The starting design is an antibody Fv directed at DNA-directed RNA polymerase subunit Rpo11 of Methanothermobacter thermautotrophicus, and it sits across a largely basic patch of strands, loops and helix. The structures and binding effects described here are plausible, but all are computed and none is measured.

Target: MEVILDKRNEMEIVFEGETHTLCNVLRSILMEDEKVKAAAYSIDHPIVGEPQLYIRAGSPKKSLKAAAETLRDRCDEFRRLIESL

Starting design: VH: QVQLVQSGAEVKKPGSSVKVSCKASGYTDDDAWDEWVRQAPGQGLEWMGIINPESGSTDYNQRFKGRVTITADESTSTAYMELSSLRSEDTAVYYCARWDYVDDEVELLWGQGTLVTVSS VL: DIVMTQTPLSLSVTPGQPASISCRSSQSLLFGDSPSDFHWYLQKPGQSPQLLIYELSTRASGVPDRFSGSGSGTDFTLKISRVEAEDVGVYYCMQYFQSPETFGQGTKLEIK

Here is the predicted structure of the unmutated complex.
Amino acid sequence: MEVILDKRNEMEIVFEGETHTLCNVLRSILMEDEKVKAAAYSIDHPIVGEPQLYIRAGSPKKSLKAAAETLRDRCDEFRRLIESL
Amino acid sequence: QVQLVQSGAEVKKPGSSVKVSCKASGYTDDDAWDEWVRQAPGQGLEWMGIINPESGSTDYNQRFKGRVTITADESTSTAYMELSSLRSEDTAVYYCARWDYVDDEVELLWGQGTLVTVSS
Amino acid sequence: DIVMTQTPLSLSVTPGQPASISCRSSQSLLFGDSPSDFHWYLQKPGQSPQLLIYELSTRASGVPDRFSGSGSGTDFTLKISRVEAEDVGVYYCMQYFQSPETFGQGTKLEIK
């Protein structure tokens, strides 16, 4: 994971070795956060490119940490549901 | 409570450098940004640059053409601004400010200012 | 650089009356439809600047509700519903939408 833009109100991160899945779910969670002004992801080449996540917020780092915690919680909830099948 | 305390006033000759310190005391969050702003006598505010003391990321006003260097020492909670090749028009009060998010609120605190006088 | 232009540069107000300060940016401060990266500061005589309004319209902690900020795109307004003696000082708008961060030239508020 490489931070390629680091400003007070915006951040852009390259997720090396990842595909659309992680960036897409993180973007979706970030867009639910009312403190996030914008979240987008892109891949500059559909086959060989690596996904890049852009965040604009009052604190992009804190928003991303919160999104990661939300993702963890959703995965834990899903695991509990599977266990009860 | 966070307080920002700056180093004392300085008198410098043209062509020299000045390094102003800004010490934060008290609790701060892990995504704080320290910025530097100056104010010439009787004039408005001018942004010089900013640093994230944890990441070391910096950004500078290109008006200063590389004469400004902003650093931070996280172990002492102190940021520094160094301005080189001083000119008489660099006479100003130099402020540090800390931008921080605490419990979803913005806190922006200012140091007391440091007067730097450049004269022969 | 984004130029921030304040009007008026000086304002004399009778206590208890409203005041309004305008700030115009040389380019839009919108990212999509999101609120602008824009602050208002007050510098009281002999003091460091202090944050009044951040992110266009949110009052900083401890700022009375007689202060309000609004605007969009390129036109921004600070309103004081009832001016008090403690409001004397110089008001600055500031953008941090893009580097370098820039301030307006300031509006001096005085009591008539």

Numbering is sequential along each chain. Binder residues are marked VH or VL, and unmarked residues belong to the target. Arg8 lies among VH Trp33, VH Ile50, VH Trp99 and VL Tyr96, forming salt bridges with VH Glu35 and VL Glu101. Acidic VH residues meet the helical Lys61 and Lys62, VH serines hydrogen-bond to Asp6, and CDR-L1 covers the strands around Lys37 and Arg56. This design is the first reference, meaning the best design so far.

## Design 1: VH 99 and VL 96

VH Trp99 to Tyr and VL Tyr96 to Thr alter two rings that rest on Arg8, the latter also on Asn9. Predicted affinity is essentially unchanged, and the reference stays. VH Tyr99 hydrogen-bonds to Asn9 and the Gly58 backbone, while VL Thr96 hardly reaches Arg8, so gain and loss may cancel.

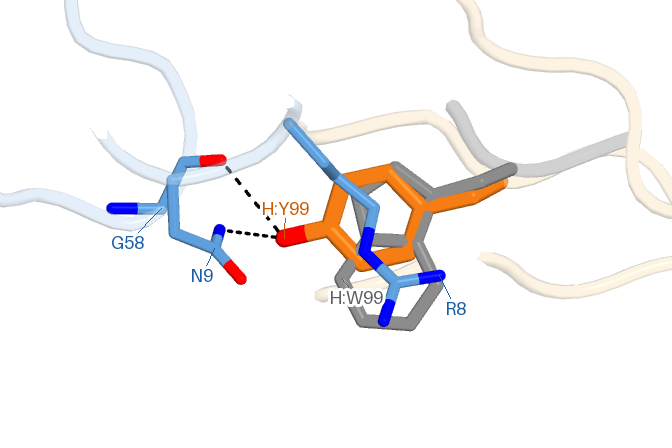
VH Trp99 to Tyr beside Arg8, Asn9 and Gly58, with the old side chain gray, the new one orange and target residues blue. Each close-up shows one of several predicted models, with close polar atoms joined by dashes; the text counts only contacts that most of the models share.

## Design 2: VL 101

VL Glu101 to Phe replaces a salt-bridge partner of Arg8. Computed binding goes down slightly. The phenylalanine finds no lasting contact and the VH Glu35 bridge also disappears, probably leaving the arginine's charge less well balanced.

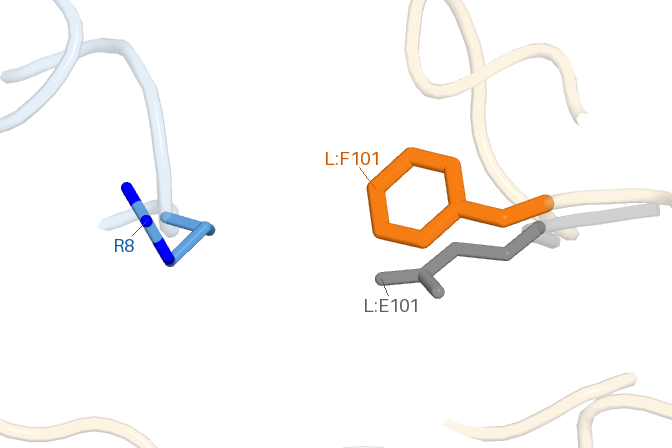
VL Glu101 to Phe beside Arg8.

## Design 3: VL 31

VL Phe31 to Trp enlarges the ring lying against Ala38, Tyr54 and Arg56. Predicted affinity holds level, and the change is not kept. Tryptophan retains Ala38 and Arg56 but not Tyr54, so its extra surface seems to add little.

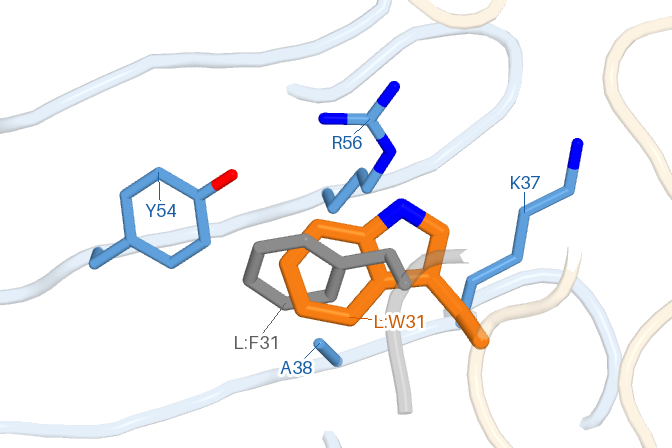
VL Phe31 to Trp with Lys37, Ala38, Tyr54 and Arg56.

## Design 4: VH 99, 101 and 104

VH Trp99 to Tyr, VH Tyr101 to Val and VH Asp104 to Gly remodel CDR-H3. The tryptophan touches Arg8, the tyrosine Gly58, Ser59 and Lys62, and the aspartate Lys35. The combination is predicted to improve binding and becomes the reference.

VH Tyr99 stays against Arg8 and adds a hydrogen bond to the Gly58 backbone. VH Val101 preserves the old contacts with less bulk, while VH Gly104 only grazes Lys35. A better-fitting loop is plausible, but no single change can be credited.

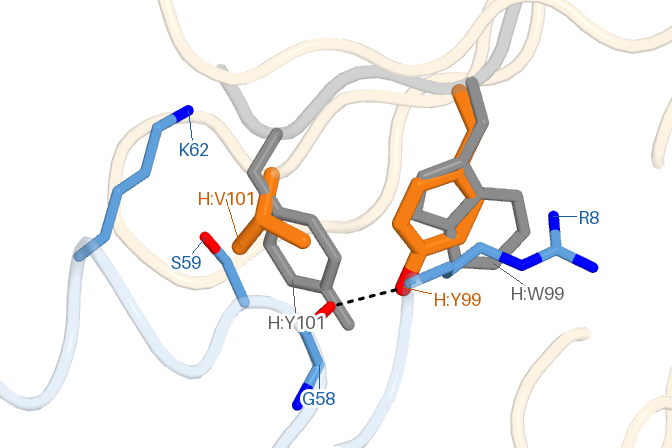
VH Tyr101 to Val and VH Trp99 to Tyr with Arg8, Gly58, Ser59 and Lys62.

## Design 5: VH 30, VH 59 and VL 31

VH Asp30 to Trp and VH Asp59 to Glu alter the partners of Lys65 and Lys7, while VL Phe31 to Leu removes the ring over Ala38, Tyr54 and Arg56. Predicted affinity falls sharply. The binder can no longer be placed reliably, so its contacts cannot identify the cause.

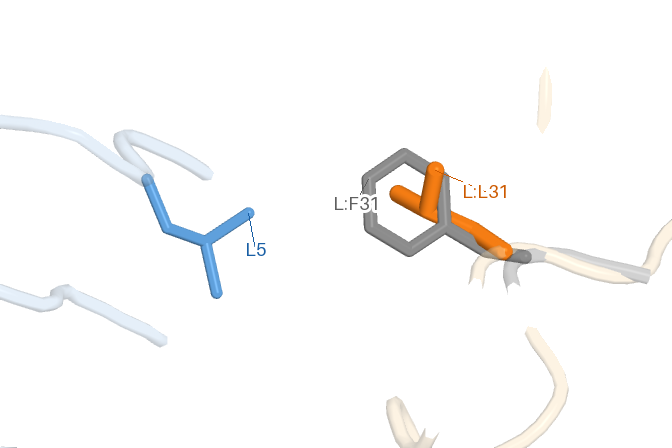
VL Phe31 to Leu near target Leu5, with the old binder laid onto the new pose.

## Design 6: VH 102

VH Val102 to Ile lengthens a side chain with no persistent target contact. Computed binding scarcely moves, and valine is retained. Isoleucine is equally unengaged, which probably explains the indifference.

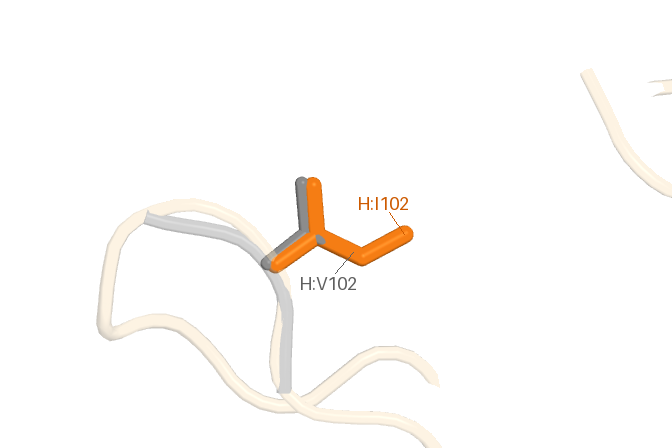
VH Val102 to Ile, with no target residue close enough to draw.

## Design 7: VL 101

VL Glu101 to Phe again removes an acid paired with Arg8, now alongside the remodelled CDR-H3. The change is predicted to destabilize the complex. The ring only brushes Arg8, and both backgrounds suggest that it cannot substitute for a complementary charge.

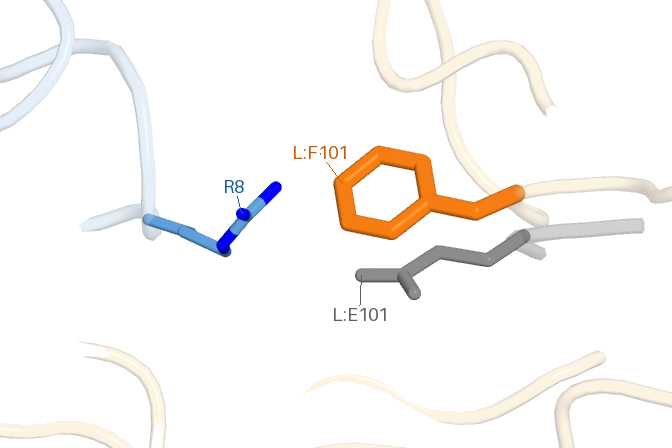
VL Glu101 to Phe near Arg8.

## Design 8: VH 100 and VL 30

VH Asp100 to Glu extends an acid that bridges to Lys62 in the reference, and VL Leu30 to Gln alters a residue without steady contact. Computed binding goes down. Neither new residue engages the target. The lost bridge suggests that length matters as well as charge, although the VL change may contribute.

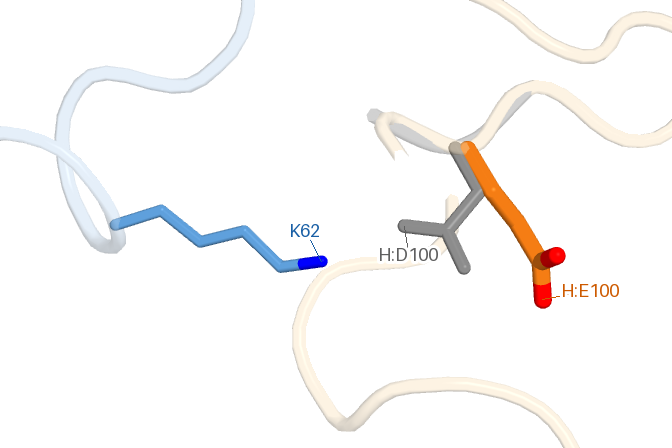
VH Asp100 to Glu near Lys62.

## Design 9: VH 33, 55 and 57

VH Trp33 to Tyr shrinks the ring spanning Asp6, Lys7 and Arg8, while VH Ser55 to Asn and VH Ser57 to His replace hydrogen-bond partners of Asp6. Together they are predicted to impair binding. Each new residue hydrogen-bonds to Asp6, but VH Ile50 leaves Arg8. Polar contacts, which cost desolvation, may not repay the poorer packing.

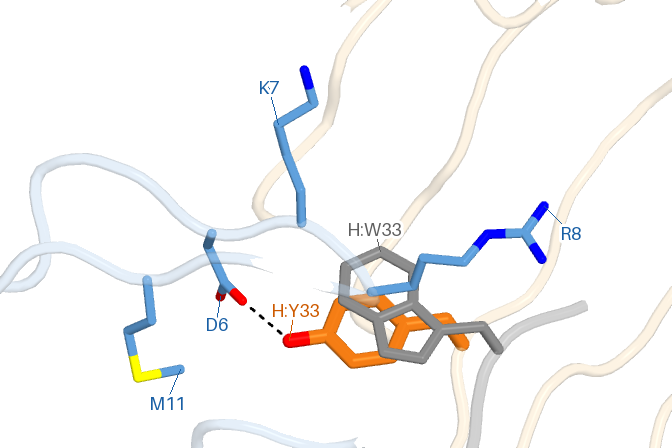
VH Trp33 to Tyr with Asp6, Lys7, Arg8 and Met11.

## Design 10: VH 33 and 35

VH Trp33 to Tyr, over Asp6 to Arg8, now accompanies VH Glu35 to Gln, which neutralizes a partner of Arg8. Predicted affinity falls. Tyrosine trades packing on Asp6 for a hydrogen bond, and glutamine offers Arg8 a hydrogen bond in place of a salt bridge. Either exchange could be responsible.

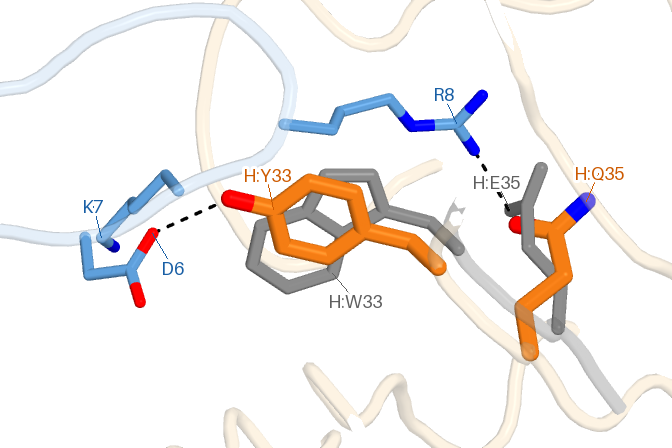
VH Trp33 to Tyr and VH Glu35 to Gln with Asp6, Lys7 and Arg8.

## Design 11: VL 96

VL Tyr96 to Thr replaces a residue that lies against Arg8 and Asn9 and makes a backbone hydrogen bond with the latter. Predicted affinity rises, and this design becomes the reference.

Threonine touches and hydrogen-bonds to Arg8, while VH Tyr99 takes over from VL Asp37 in bonding to Asn9. The smaller residue may make room for that arrangement. The same pair is neutral in design 1, so the benefit appears to depend on the other CDR-H3 changes.

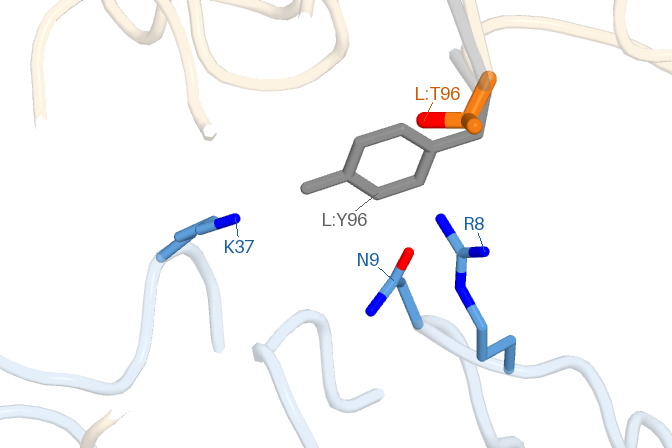
VL Tyr96 to Thr with Arg8, Asn9 and Lys37.

## Design 12: VH 32 and VL 30

VH Ala32 to Tyr and VL Leu30 to Gln affect positions with no stable hold on the target. Computed binding goes up slightly, and both are carried forward. Neither new residue makes steady contact, but VH Asp31 exchanges its bond to Ser59 for a backbone hydrogen bond with Lys62. Any benefit is probably indirect and cannot be assigned to either change.

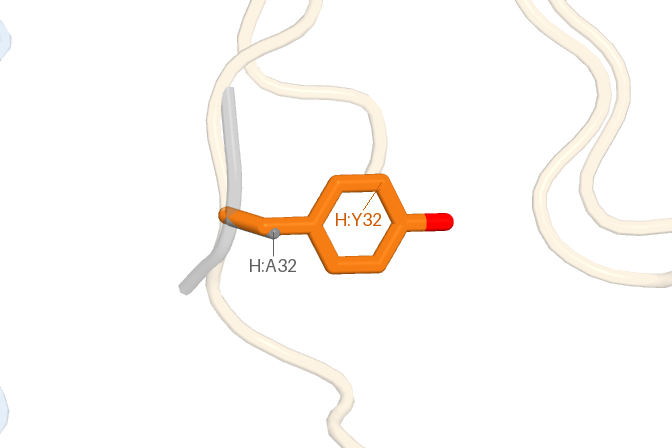
VH Ala32 to Tyr, with no target residue near enough to show.

## Design 13: VH 33 and 101

VH Trp33 to His reduces the ring over Asp6 to Arg8, and VH Val101 to Asp puts a charge against Gly58 and Ser59. The pair is predicted to destabilize the complex severely. Histidine hydrogen-bonds to Asp6 and the Lys7 backbone, but neither it nor VH Ser57 still packs against Asp6. Aspartate keeps the valine's contacts. Reduced packing and a partly buried charge are both plausible costs.

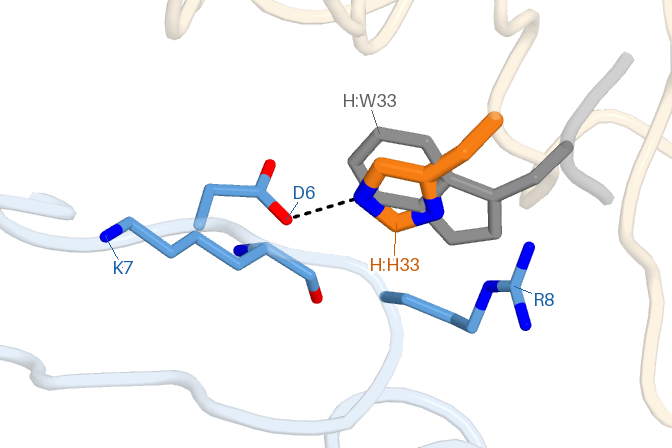
VH Trp33 to His with Asp6, Lys7 and Arg8.

## Design 14: VH 32

VH Tyr32 to Pro alters a CDR-H1 residue that makes no regular target contact. Computed binding goes down. Proline makes none either, but Lys62 shifts from VH Asp29 and VH Asp31 to VH Asp30, suggesting that the constrained backbone reshapes the loop.

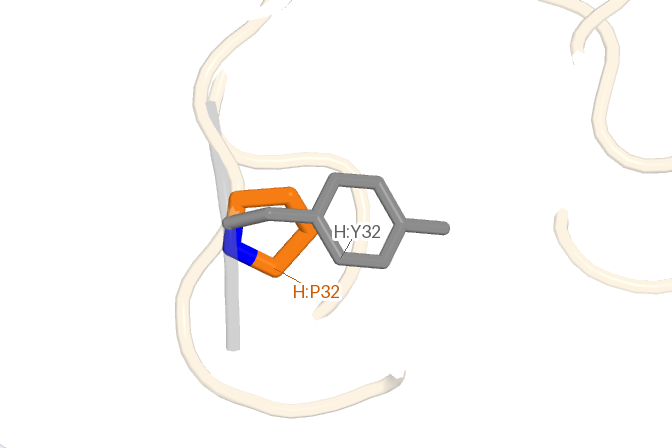
VH Tyr32 to Pro, with no target residue in drawing range.

## Design 15: VH 99 and VL 96

VH Tyr99 to Trp and VL Thr96 to Tyr restore the starting residues around Arg8, replacing the tyrosine bonded to Asn9 and Gly58. The reversal is predicted to impair binding. VL Tyr96 regains Asn9, but VH Trp99 touches only Arg8. In this background, the hydrogen bonds of VH Tyr99 seem the more valuable.

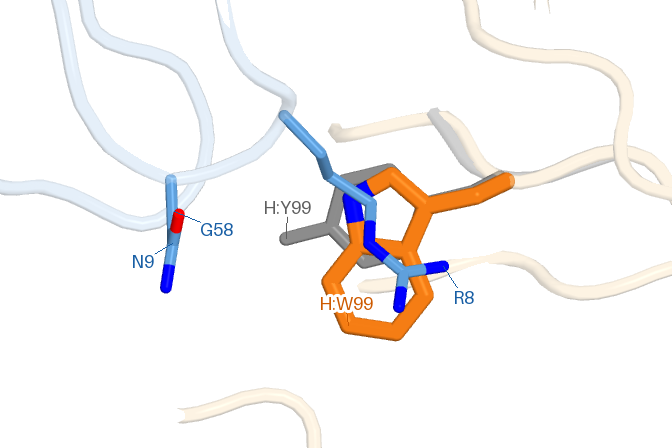
VH Tyr99 to Trp with Arg8, Asn9 and Gly58.

## Design 16: VH 57, VL 36 and VL 96

VH Ser57 to Arg, VL Ser36 to Phe and VL Thr96 to Trp enlarge residues touching Asp6, Lys37 and Arg8, respectively. Predicted affinity falls. Arginine bonds only to the Asp6 backbone, phenylalanine loses Lys37, and tryptophan contacts Arg8 and Asn9 while VH Ile50 loses Arg8. Crowding may be involved, though the changes cannot be separated.

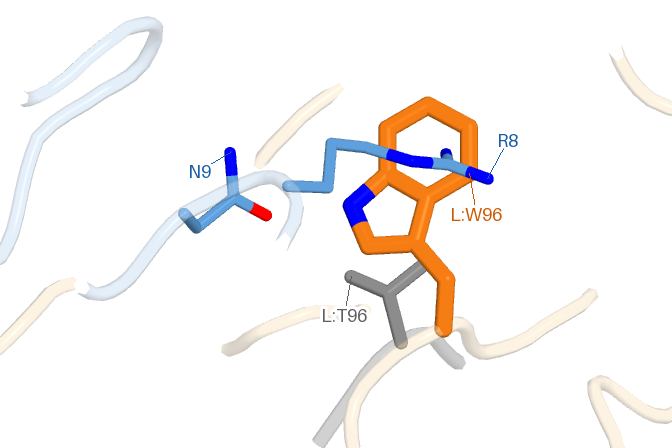
VL Thr96 to Trp with Arg8 and Asn9.

## Design 17: VH 100 and 101

VH Asp100 to Lys reverses the charge paired with Lys62, and VH Val101 to Tyr returns a ring to Gly58 and Ser59. Computed binding goes down steeply. Tyrosine retains the valine's contacts, whereas lysine hardly meets Lys62, which also loses its bridge to VH Asp29. Charge repulsion is a likely cause.

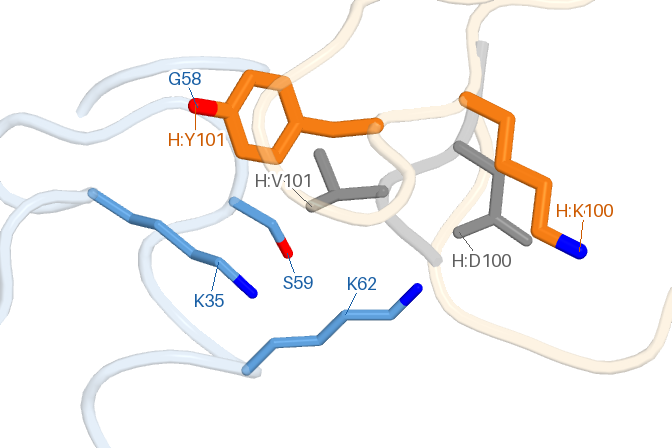
VH Val101 to Tyr and VH Asp100 to Lys with Lys35, Gly58, Ser59 and Lys62.

## Design 18: VH 100

VH Asp100 to Lys now replaces the partner of Lys62 with no accompanying change. It is predicted to impair binding greatly. The lysine has no settled contact, and Lys62 again loses VH Asp29 and VH Asp31. This change alone thus suffices for a large loss, probably by disrupting the acidic surroundings of Lys62.

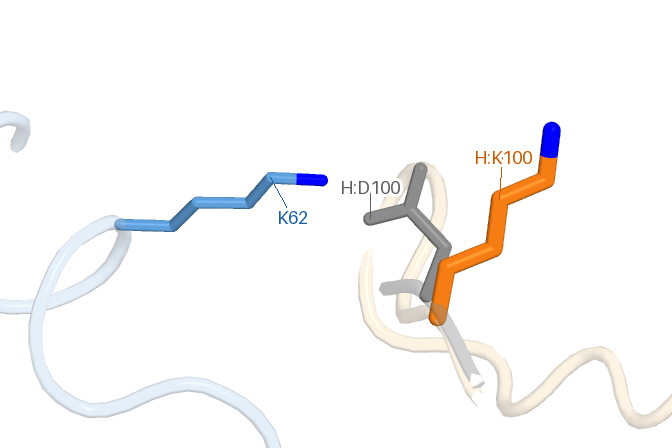
VH Asp100 to Lys near Lys62.

## Design 19: VH 57, VH 101 and VL 36

VH Ser57 to Arg acts at Asp6, VH Val101 to Thr at Gly58 and Ser59, and VL Ser36 to Leu at Lys37. The set is predicted to destabilize the complex. Arginine bonds to the Asp6 backbone, threonine adds a bond to Ser59, and leucine reaches Arg56. These contacts may be outweighed as VH Ser55 loses Asp6 and VL Glu101 loses Arg8.

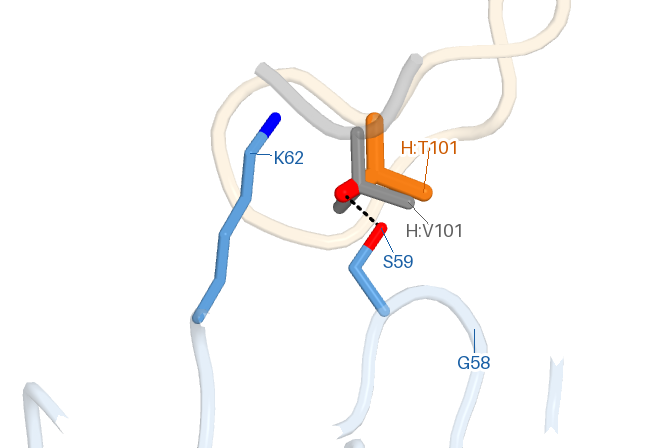
VH Val101 to Thr with Gly58, Ser59 and Lys62.

## What the predictions favor

The best design overall is design 12, which also carries the changes of designs 4 and 11. Its predicted binding is far better than that of the start, and its interface is modelled with moderate confidence.

Final design: VH: QVQLVQSGAEVKKPGSSVKVSCKASGYTDDDYWDEWVRQAPGQGLEWMGIINPESGSTDYNQRFKGRVTITADESTSTAYMELSSLRSEDTAVYYCARYDVVDGEVELLWGQGTLVTVSS VL: DIVMTQTPLSLSVTPGQPASISCRSSQSLQFGDSPSDFHWYLQKPGQSPQLLIYELSTRASGVPDRFSGSGSGTDFTLKISRVEAEDVGVYYCMQTFQSPETFGQGTKLEIK

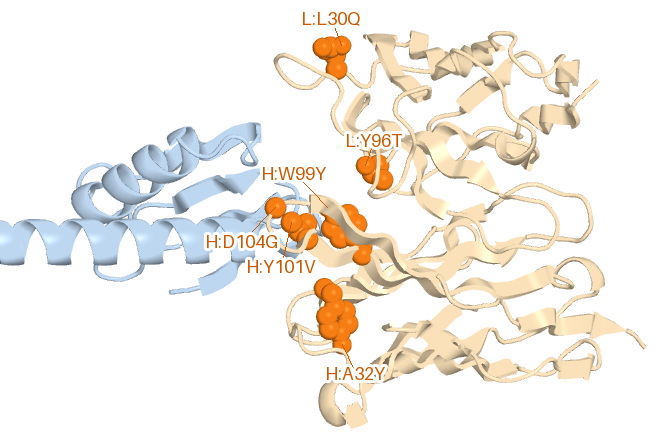
The final complex, with the target pale blue, the binder pale orange and side chains that differ from the start as orange spheres.

The predictions favor a binder that surrounds Arg8 with both packing and negative charge: rings at VH Trp33 and VH Tyr99, aliphatic surface at VH Ile50, and acids at VH Glu35 and VL Glu101. The hydroxyl of VH Tyr99 reaches Asn9 and Gly58, and it fares best in combination with the small VL Thr96, VH Val101 and VH Gly104. Lys62 calls for an acid at VH 100, apparently the short aspartate, supported by VH Asp29. At the margins, VH Ser55 and VH Ser57 suit Asp6, and either phenylalanine or tryptophan at VL 31 covers Ala38 and Arg56.

The clearest things to avoid are lysine at VH 100, phenylalanine in place of the acid at VL 101, and proline at VH 32. Smaller rings at VH 33 and larger residues at VH 57 are also disfavored, although they appear only alongside other changes. New hydrogen bonds do not reliably raise predicted affinity when they come at the expense of packing or salt bridges around Arg8.